# Designing a minibinder for an outer membrane lipoprotein-sorting protein

## The target and its site

Our target is an outer membrane lipoprotein-sorting protein. The site is built mostly from β-strands rich in aromatic and aliphatic side chains, together with helices and loops that carry several charged residues.

Target sequence: MKKFIALLFAVTTVFSVAQGQTDPKAKAILAEVSKKYRSYNTIKADFSFGVENKQNNLKQTEKGTLYAKSNSKKYKVTMAERDLISDGKVQWTYLKNEEEVQVGNADNTEDALNPANVFTIFEKGFKYIYNGEKKVGSKVYQMIDLAPLDTKKAYFKIRLSVDKAAKQLASVMIFDKNSSIYTYTITAFTPNAKVPESTFTFNPKSHPGVEIVDLR

The starting binder has 71 residues, forming two helices joined by a loop.

Starting sequence: MIKELKEKVKELDGKLIKNIVMFLIYIIFILGDDDDGQEKLGEMMDKFIEYWKEYVELLKELRELKREEKQ

The predicted pose of the binder on its target:
Amino acid sequence: MKKFIALLFAVTTVFSVAQGQTDPKAKAILAEVSKKYRSYNTIKADFSFGVENKQNNLKQTEKGTLYAKSNSKKYKVTMAERDLISDGKVQWTYLKNEEEVQVGNADNTEDALNPANVFTIFEKGFKYIYNGEKKVGSKVYQMIDLAPLDTKKAYFKIRLSVDKAAKQLASVMIFDKNSSIYTYTITAFTPNAKVPESTFTFNPKSHPGVEIVDLR
Amino acid sequence: MIKELKEKVKELDGKLIKNIVMFLIYIIFILGDDDDGQEKLGEMMDKFIEYWKEYVELLKELRELKREEKQ
Repeated sequence: MKKFIALLFAVTTVFSVAQGQTDPKAKAILAEVSKKYRSYNTIKADFSFGVENKQNNLKQTEKGTLYAKSNSKKYKVTMAERDLISDGKVQWTYLKNEEEVQVGNADNTEDALNPANVFTIFEKGFKYIYNGEKKVGSKVYQMIDLAPLDTKKAYFKIRLSVDKAAKQLASVMIFDKNSSIYTYTITAFTPNAKVPESTFTFNPKSHPGVEIVDLR
Repeated sequence: MIKELKEKVKELDGKLIKNIVMFLIYIIFILGDDDDGQEKLGEMMDKFIEYWKEYVELLKELRELKREEKQ
């Protein structure tokens, strides 16, 4: 039996669900985390992503490292079987087992890594619910639920775990309407990591024999 | 056919990985302060769950076809 969730399941959570209201404490906590993340030039984040559905006896996990440059659309995610890389104009998907790189145009999502391009006027999104603190060893986590106001979403809740002392996101759980739980866990976070510019491009000369599939 | 399913699995795998990456980037940089970014997070999550369900079903189908081919 595979276990994606061993860390999260000593959780005792006090449910306080107030329909139609956003908890100011939850919003303030997330605003502090967001402000801190926006202050960095680069980040390096190790993460795991897991899916579990006990009704279907489904468990899967993936691990990776994200490198991102805040004032650009530049990123690299490296995982066991693939790398995703973008310099802001070109996107590469390197499939390691297939020795293939797929080349595409970067998404025109200019706001992906630039928090200054924020819309501030919208009235719909999520209701924020503060669910208290959870202690795990010597660390204290602040538990926050986001309930989508749009009831047509395929999920009904996102649960955030914030490391209180570090003011850092520790995990994200998404609860879908079919009893699947999707969990992102930030296992290491390095603000302002030294990341060479070559990180954000794919060089075919470093991968002899790679097949290039240009989808542009 | 098994070949066609492998190509579709490969395509969905690419979409899933891209969504994982963009969701992580969005949640790290824009969570809490950006109503437009929160709306985009919601859309990305809907797309991810949709692709994930399709991906799981295709993987199940592919494994059954491989099992039947061996037997």

All structures here are models, so every effect on binding is a prediction rather than a measurement. Each design mutates one binder residue and is compared with the working design, the best one so far. At first that is the starting binder, which the model cannot place reliably on the target.

## D36E

Binder Asp36, in helix 2, has no dependable contacts to describe. With D36E in place, predicted binding stays about level. Glutamate keeps the charge and adds a little reach, but the placement remains uncertain, and we retain Asp36.

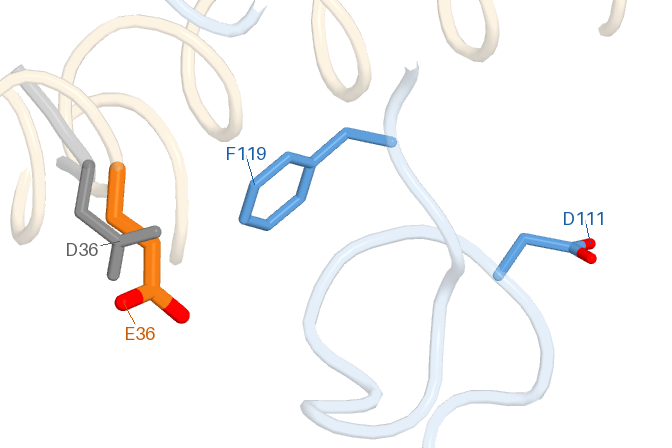
D36E near target Asp111 and Phe119, with the old side chain gray, the new one orange and target residues blue. In every panel, a dashed line is a polar contact in that particular model; the text goes by what most predictions agree on, which may be fewer bonds.

## D34N

Binder Asp34 lies in the loop, also without known partners. Against the working design, the D34N variant roughly ties on predicted affinity. Trading an acid for its neutral amide does not settle the pose, so Asp34 stays.

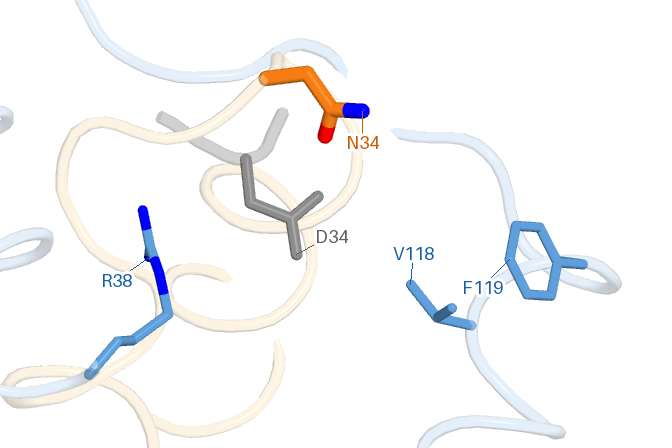
D34N with target Arg38, Val118 and Phe119.

## I17F

Binder Ile17 sits in helix 1, its contacts likewise undefined. Modeling I17F against the target places it above the working design. A credible pose now appears, with Phe17 resting against target Met79, Arg82, Asp83, Leu84 and Thr93. The broad ring probably covers this patch better than isoleucine can, anchoring the helix. I17F becomes the working design.

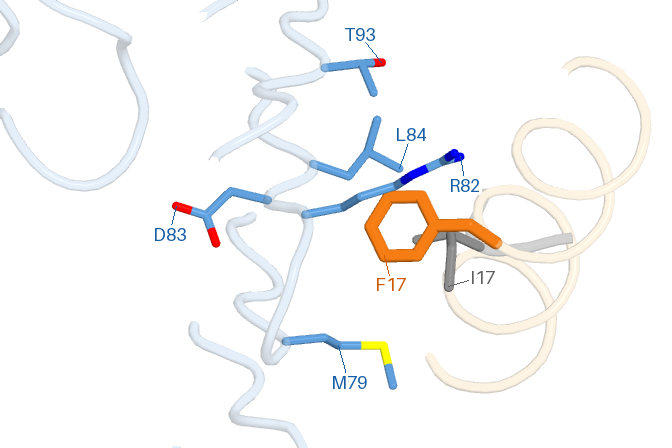
I17F with target Met79, Arg82, Asp83, Leu84 and Thr93.

## W52F

In helix 2, binder Trp52 lies against target Val51, Leu58 and Tyr182. With W52F in place, computed binding barely changes. Phenylalanine reaches the same three residues, suggesting that one ring is enough here. With no gain, we keep Trp52.

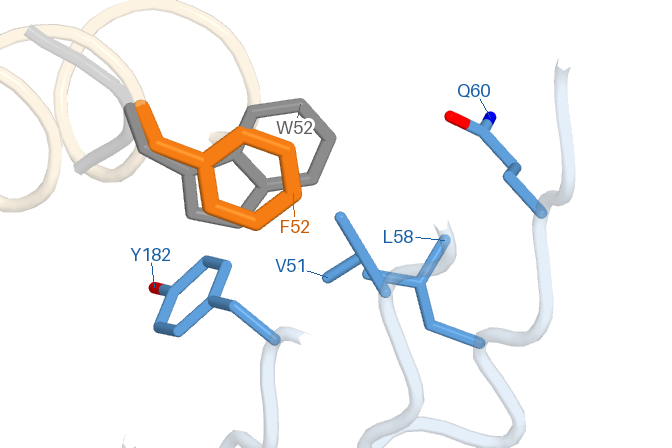
W52F with target Val51, Leu58, Gln60 and Tyr182.

## D35Y

Binder Asp35, early in helix 2, only grazes target Phe122 and Lys124. The D35Y variant is predicted to match the working design on affinity. Tyrosine packs against target Phe122, but one added contact at the edge of the interface apparently counts for little. Asp35 remains.

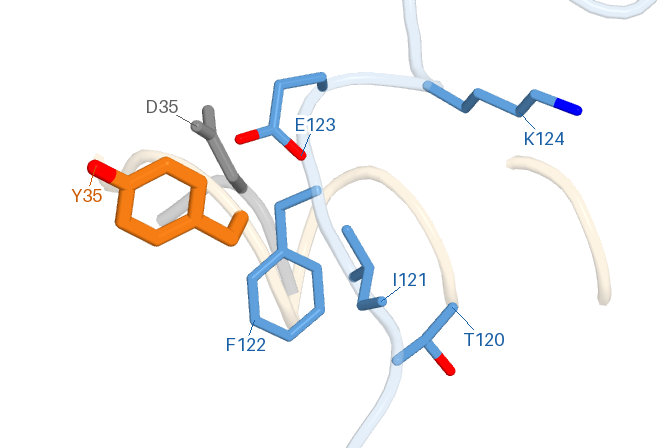
D35Y beside target residues Thr120 through Lys124.

## L24F

Binder Leu24, in helix 1, nestles against target Phe47 and Tyr184. Modeling puts L24F below the working design, and the pose becomes unreliable. Both side chains are hydrophobic, so shape is the likely problem: a larger, rigid ring may not fit where leucine does. We keep Leu24.

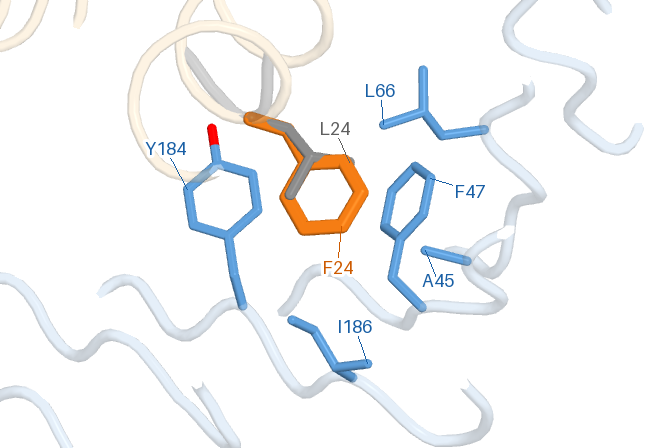
L24F with target Phe47, Leu66, Tyr184 and Ile186.

## F29K

Near the end of helix 1, binder Phe29 contacts target Ile43, Ala68 and Ser70. With F29K in place, predicted binding falls, and no dependable pose remains. A flexible, charged lysine is probably a poor substitute for a ring on this largely nonpolar patch. Phe29 stays.

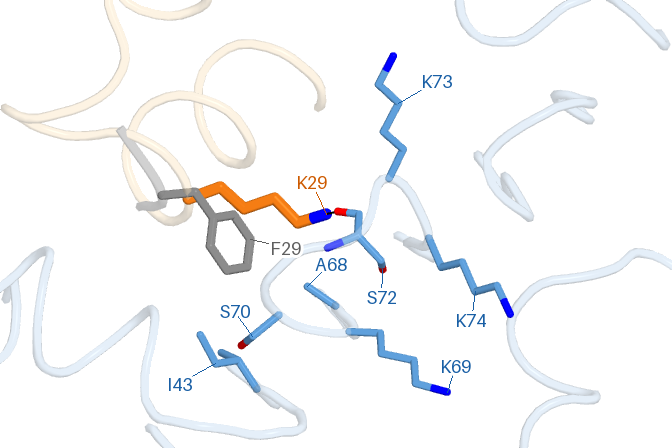
F29K with target Ile43, Ala68, Lys69 and Ser70.

## F17N

We return to binder Phe17, which covers target Met79, Arg82, Asp83, Leu84 and Thr93. Against the working design, the F17N variant loses heavily on predicted affinity, and its placement is uncertain. Neither asparagine nor the original isoleucine supports a clear pose, which suggests that this position needs a large, flat surface as well as hydrophobicity. We retain Phe17.

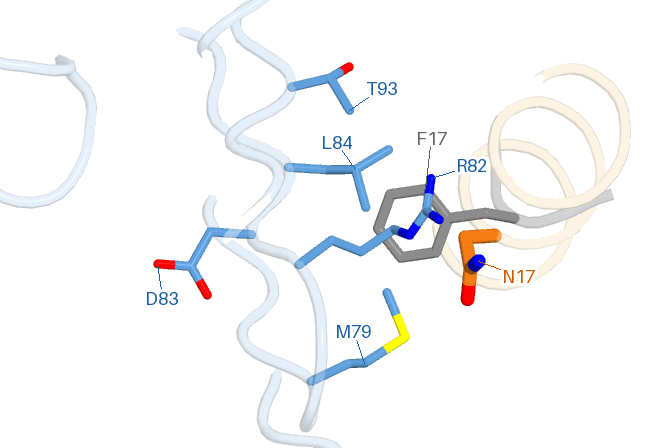
F17N with target Met79, Arg82, Asp83, Leu84 and Thr93.

## F23M

Binder Phe23, in helix 1, presses on target Val172, Ile174 and Tyr184. Modeling places F23M far above the working design.

Met23 itself touches only target Tyr184, so its own contacts do not explain the gain. Nearby, binder Ile27 exchanges target Leu169 for Tyr184, binder Phe29 gains target Tyr37, and binder Leu31 gains target Leu146. A slimmer, more flexible side chain may let the whole helix settle better. The working design is now I17F+F23M.

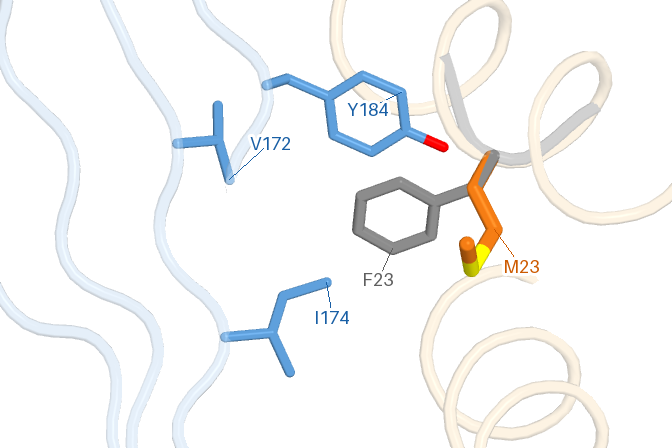
F23M with target Val172, Ile174 and Tyr184.

## L24N

Binder Leu24 now touches target Leu66 as well as Phe47 and Tyr184. With L24N in place, predicted binding drops sharply, and the model can no longer position the binder reliably. Asparagine is close to leucine in size, but its amide probably pays a price for leaving water to sit among these hydrophobic groups. Together with L24F, this suggests that both shape and nonpolar character matter. Leu24 stays.

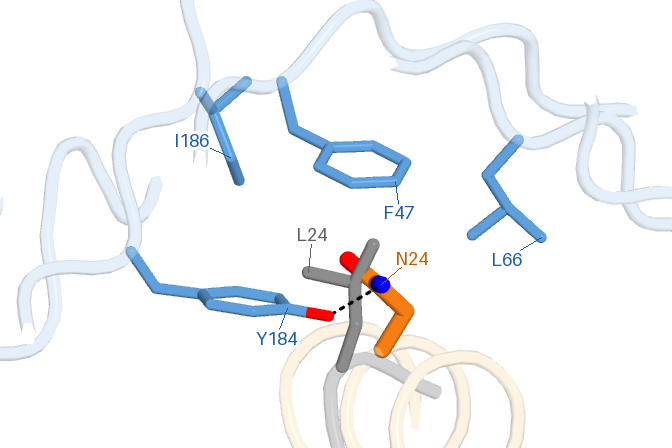
L24N with target Phe47, Leu66, Tyr184 and Ile186.

## I49T

In helix 2, binder Ile49 fits against target Ala154, Tyr155, Asp176 and Tyr182. The I49T variant is predicted to bind far more weakly than the working design, and it lacks a trustworthy pose. Threonine keeps the β-branch but is smaller and carries a hydroxyl, so it likely gives up packing against the two tyrosines. We keep Ile49.

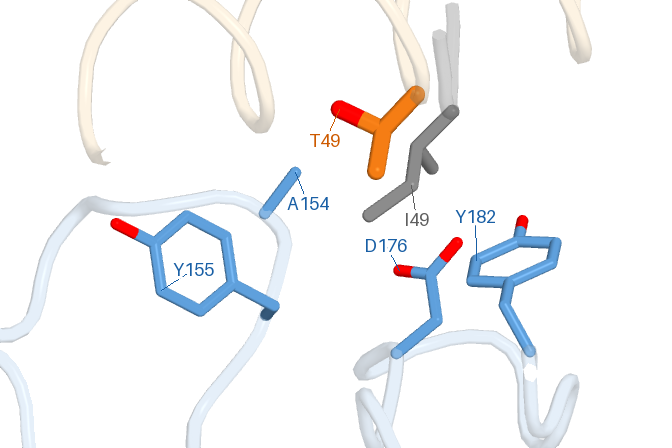
I49T with target Ala154, Tyr155, Asp176 and Tyr182.

## D36Y

In the current pose, binder Asp36 touches target Leu113 and forms a salt bridge with target Lys124. Modeling puts D36Y about level with the working design. Tyrosine loses those partners and leans on target Asp111, Ala112 and Ile121, while binder Phe17 picks up target Thr93. The new packing may simply offset the lost charge pair. Asp36 remains.

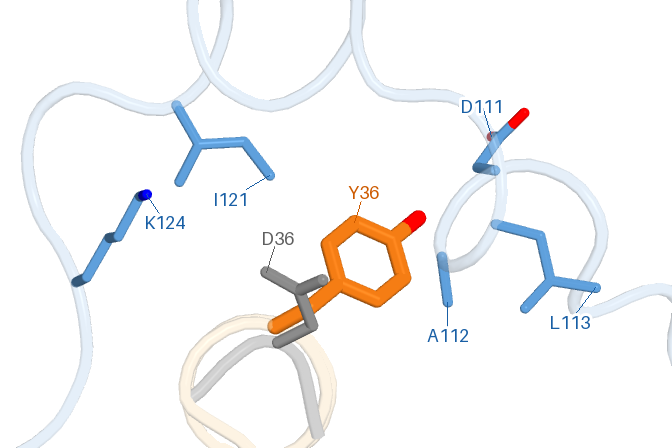
D36Y with target Asp111, Ala112, Leu113, Ile121 and Lys124.

## K40E

Binder Lys40, in helix 2, forms a salt bridge with target Asp111 and rests on target Leu113. With K40E in place, predicted binding holds about steady. Glutamate gives up both contacts and merely brushes target Ala112. Since even charge reversal is tolerated, the bridge probably contributes little, as is common where water can compete. We retain Lys40.

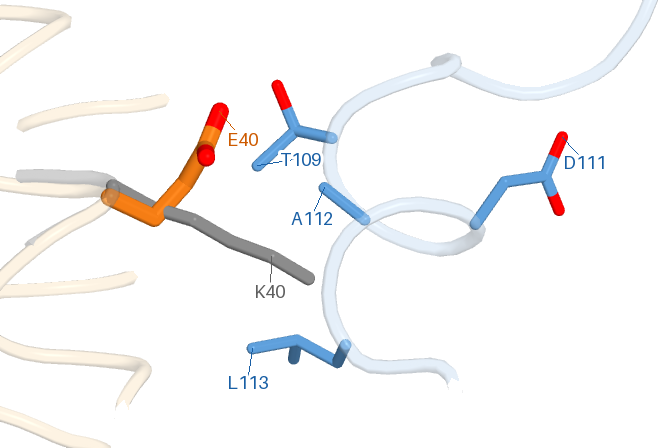
K40E with target Thr109, Asp111, Ala112 and Leu113.

## I20L

Binder Ile20, in helix 1, packs against target Phe49 and Tyr184, and its backbone hydrogen-bonds to that tyrosine. Against the working design, the I20L variant roughly ties on computed affinity.

Leucine preserves all these interactions, so either isomer seems to fit. Farther away, binder Asp34 gains a salt bridge to target Lys27, binder Lys40 meets target Ala112, and binder Asp33 loses its packing on target Arg38, with no clear net effect. Ile20 stays.

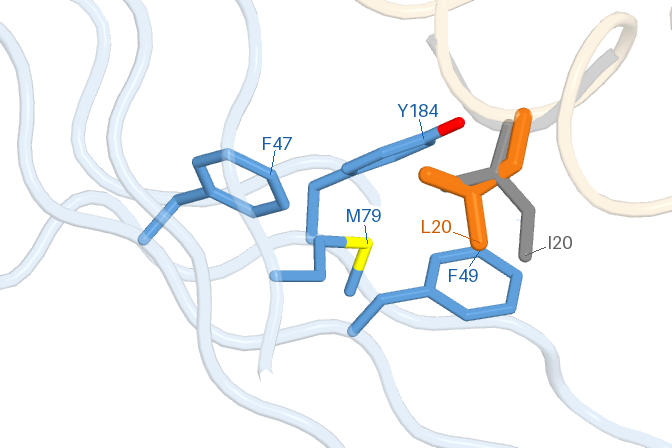
I20L with target Phe47, Phe49, Met79 and Tyr184.

## Q38M

In helix 2, binder Gln38 lies against target Phe126 and hydrogen-bonds to target Tyr128. Modeling places Q38M above the working design.

Methionine keeps the Phe126 contact and gives up the hydrogen bond. Its nonpolar side chain may suit the neighboring ring better than an amide does, though other changes could contribute. Binder Phe17 gains target Thr93, and binder Phe29 gains target Arg38. A backbone hydrogen bond to target Ser34 passes from binder Phe29 to binder Leu31, which loses target Leu146. The working design becomes I17F+F23M+Q38M.

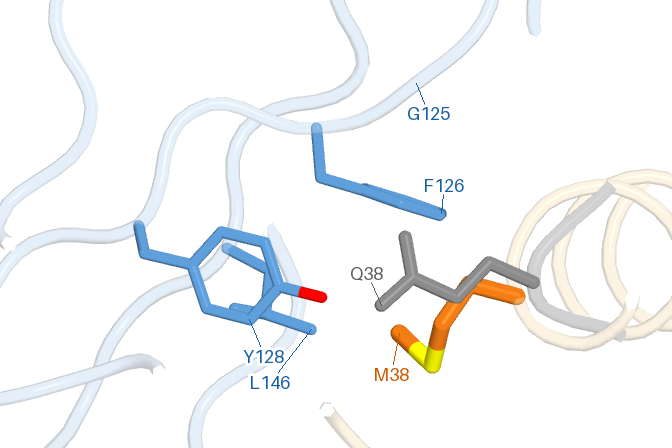
Q38M with target Gly125, Phe126, Tyr128 and Leu146.

## G32W

Binder Gly32, in the loop, only skims target Lys27, Leu30, Ala31 and Tyr128. With G32W in place, predicted binding falls steeply.

The binder shifts on the target. Trp32 packs against target Tyr37, Arg38, Ile43, Ala68, Lys69 and Ser70, and hydrogen-bonds to the Tyr37 backbone. Binder Met22 and Ile25 also find new partners, but binder Phe17, Ile27 and Ile28 lose target Thr93, Tyr184 and Tyr37, respectively. The original fit probably depends on glycine's small size or backbone freedom, and the new contacts do not make up for disturbing it. We keep Gly32.

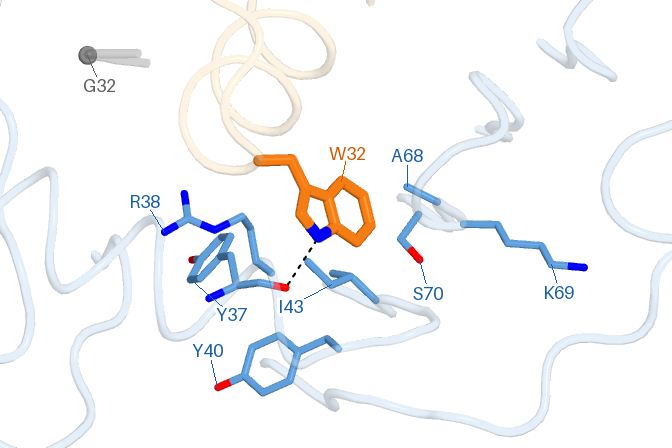
G32W with target Tyr37, Arg38, Ile43, Ala68 and Ser70, the old binder overlaid on the new pose.

## M45V

Binder Met45, in helix 2, contacts target Tyr155, Ile158 and Ile174. The M45V variant is predicted to bind about as well as the working design. The shorter valine no longer reaches target Ile158, and binder Glu39 loses its salt bridge to target Lys153. The remaining nonpolar packing on target Tyr155 and Ile174 appears sufficient. Met45 stays.

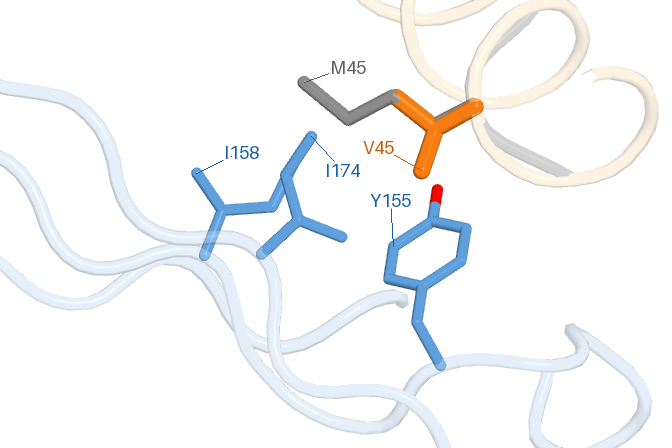
M45V with target Tyr155, Ile158 and Ile174.

## The resulting binder

The best design is I17F+F23M+Q38M. It is predicted to bind far better than the starting binder, with a confidently modeled interface.

Final sequence: MIKELKEKVKELDGKLFKNIVMMLIYIIFILGDDDDGMEKLGEMMDKFIEYWKEYVELLKELRELKREEKQ

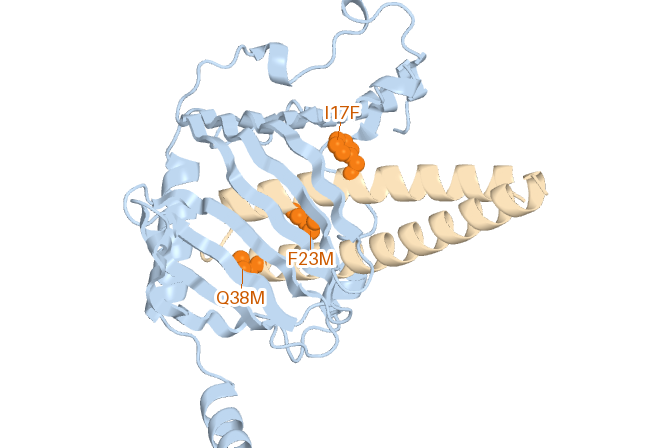
The final complex, with the target pale blue, the binder pale orange and the side chains that differ from the start shown as orange spheres.

## What this target wants

The predictions favor well-fitted hydrophobic side chains on both binder helices. In helix 1, they favor an aromatic ring at position 17 over target Met79 and Leu84, leucine at 24 against target Phe47, Leu66 and Tyr184, and phenylalanine at 29 by target Tyr37, Ile43 and Ala68. Position 23, beside target Tyr184, does much better with flexible methionine than with phenylalanine.

In helix 2, they favor isoleucine at 49 against target Tyr155 and Tyr182, and methionine over glutamine at 38 beside target Phe126. Other packing positions are more forgiving: isoleucine or leucine serves at 20, methionine or valine at 45, and tryptophan or phenylalanine at 52.

The charged binder positions tested, 34, 35, 36 and 40, show little preference, although 34 was tried only before a clear pose emerged. The changes the predictions warn against are small polar residues at 17, 24 or 49, lysine at 29, a phenyl ring at 23 or 24, and a bulky replacement for the loop's Gly32.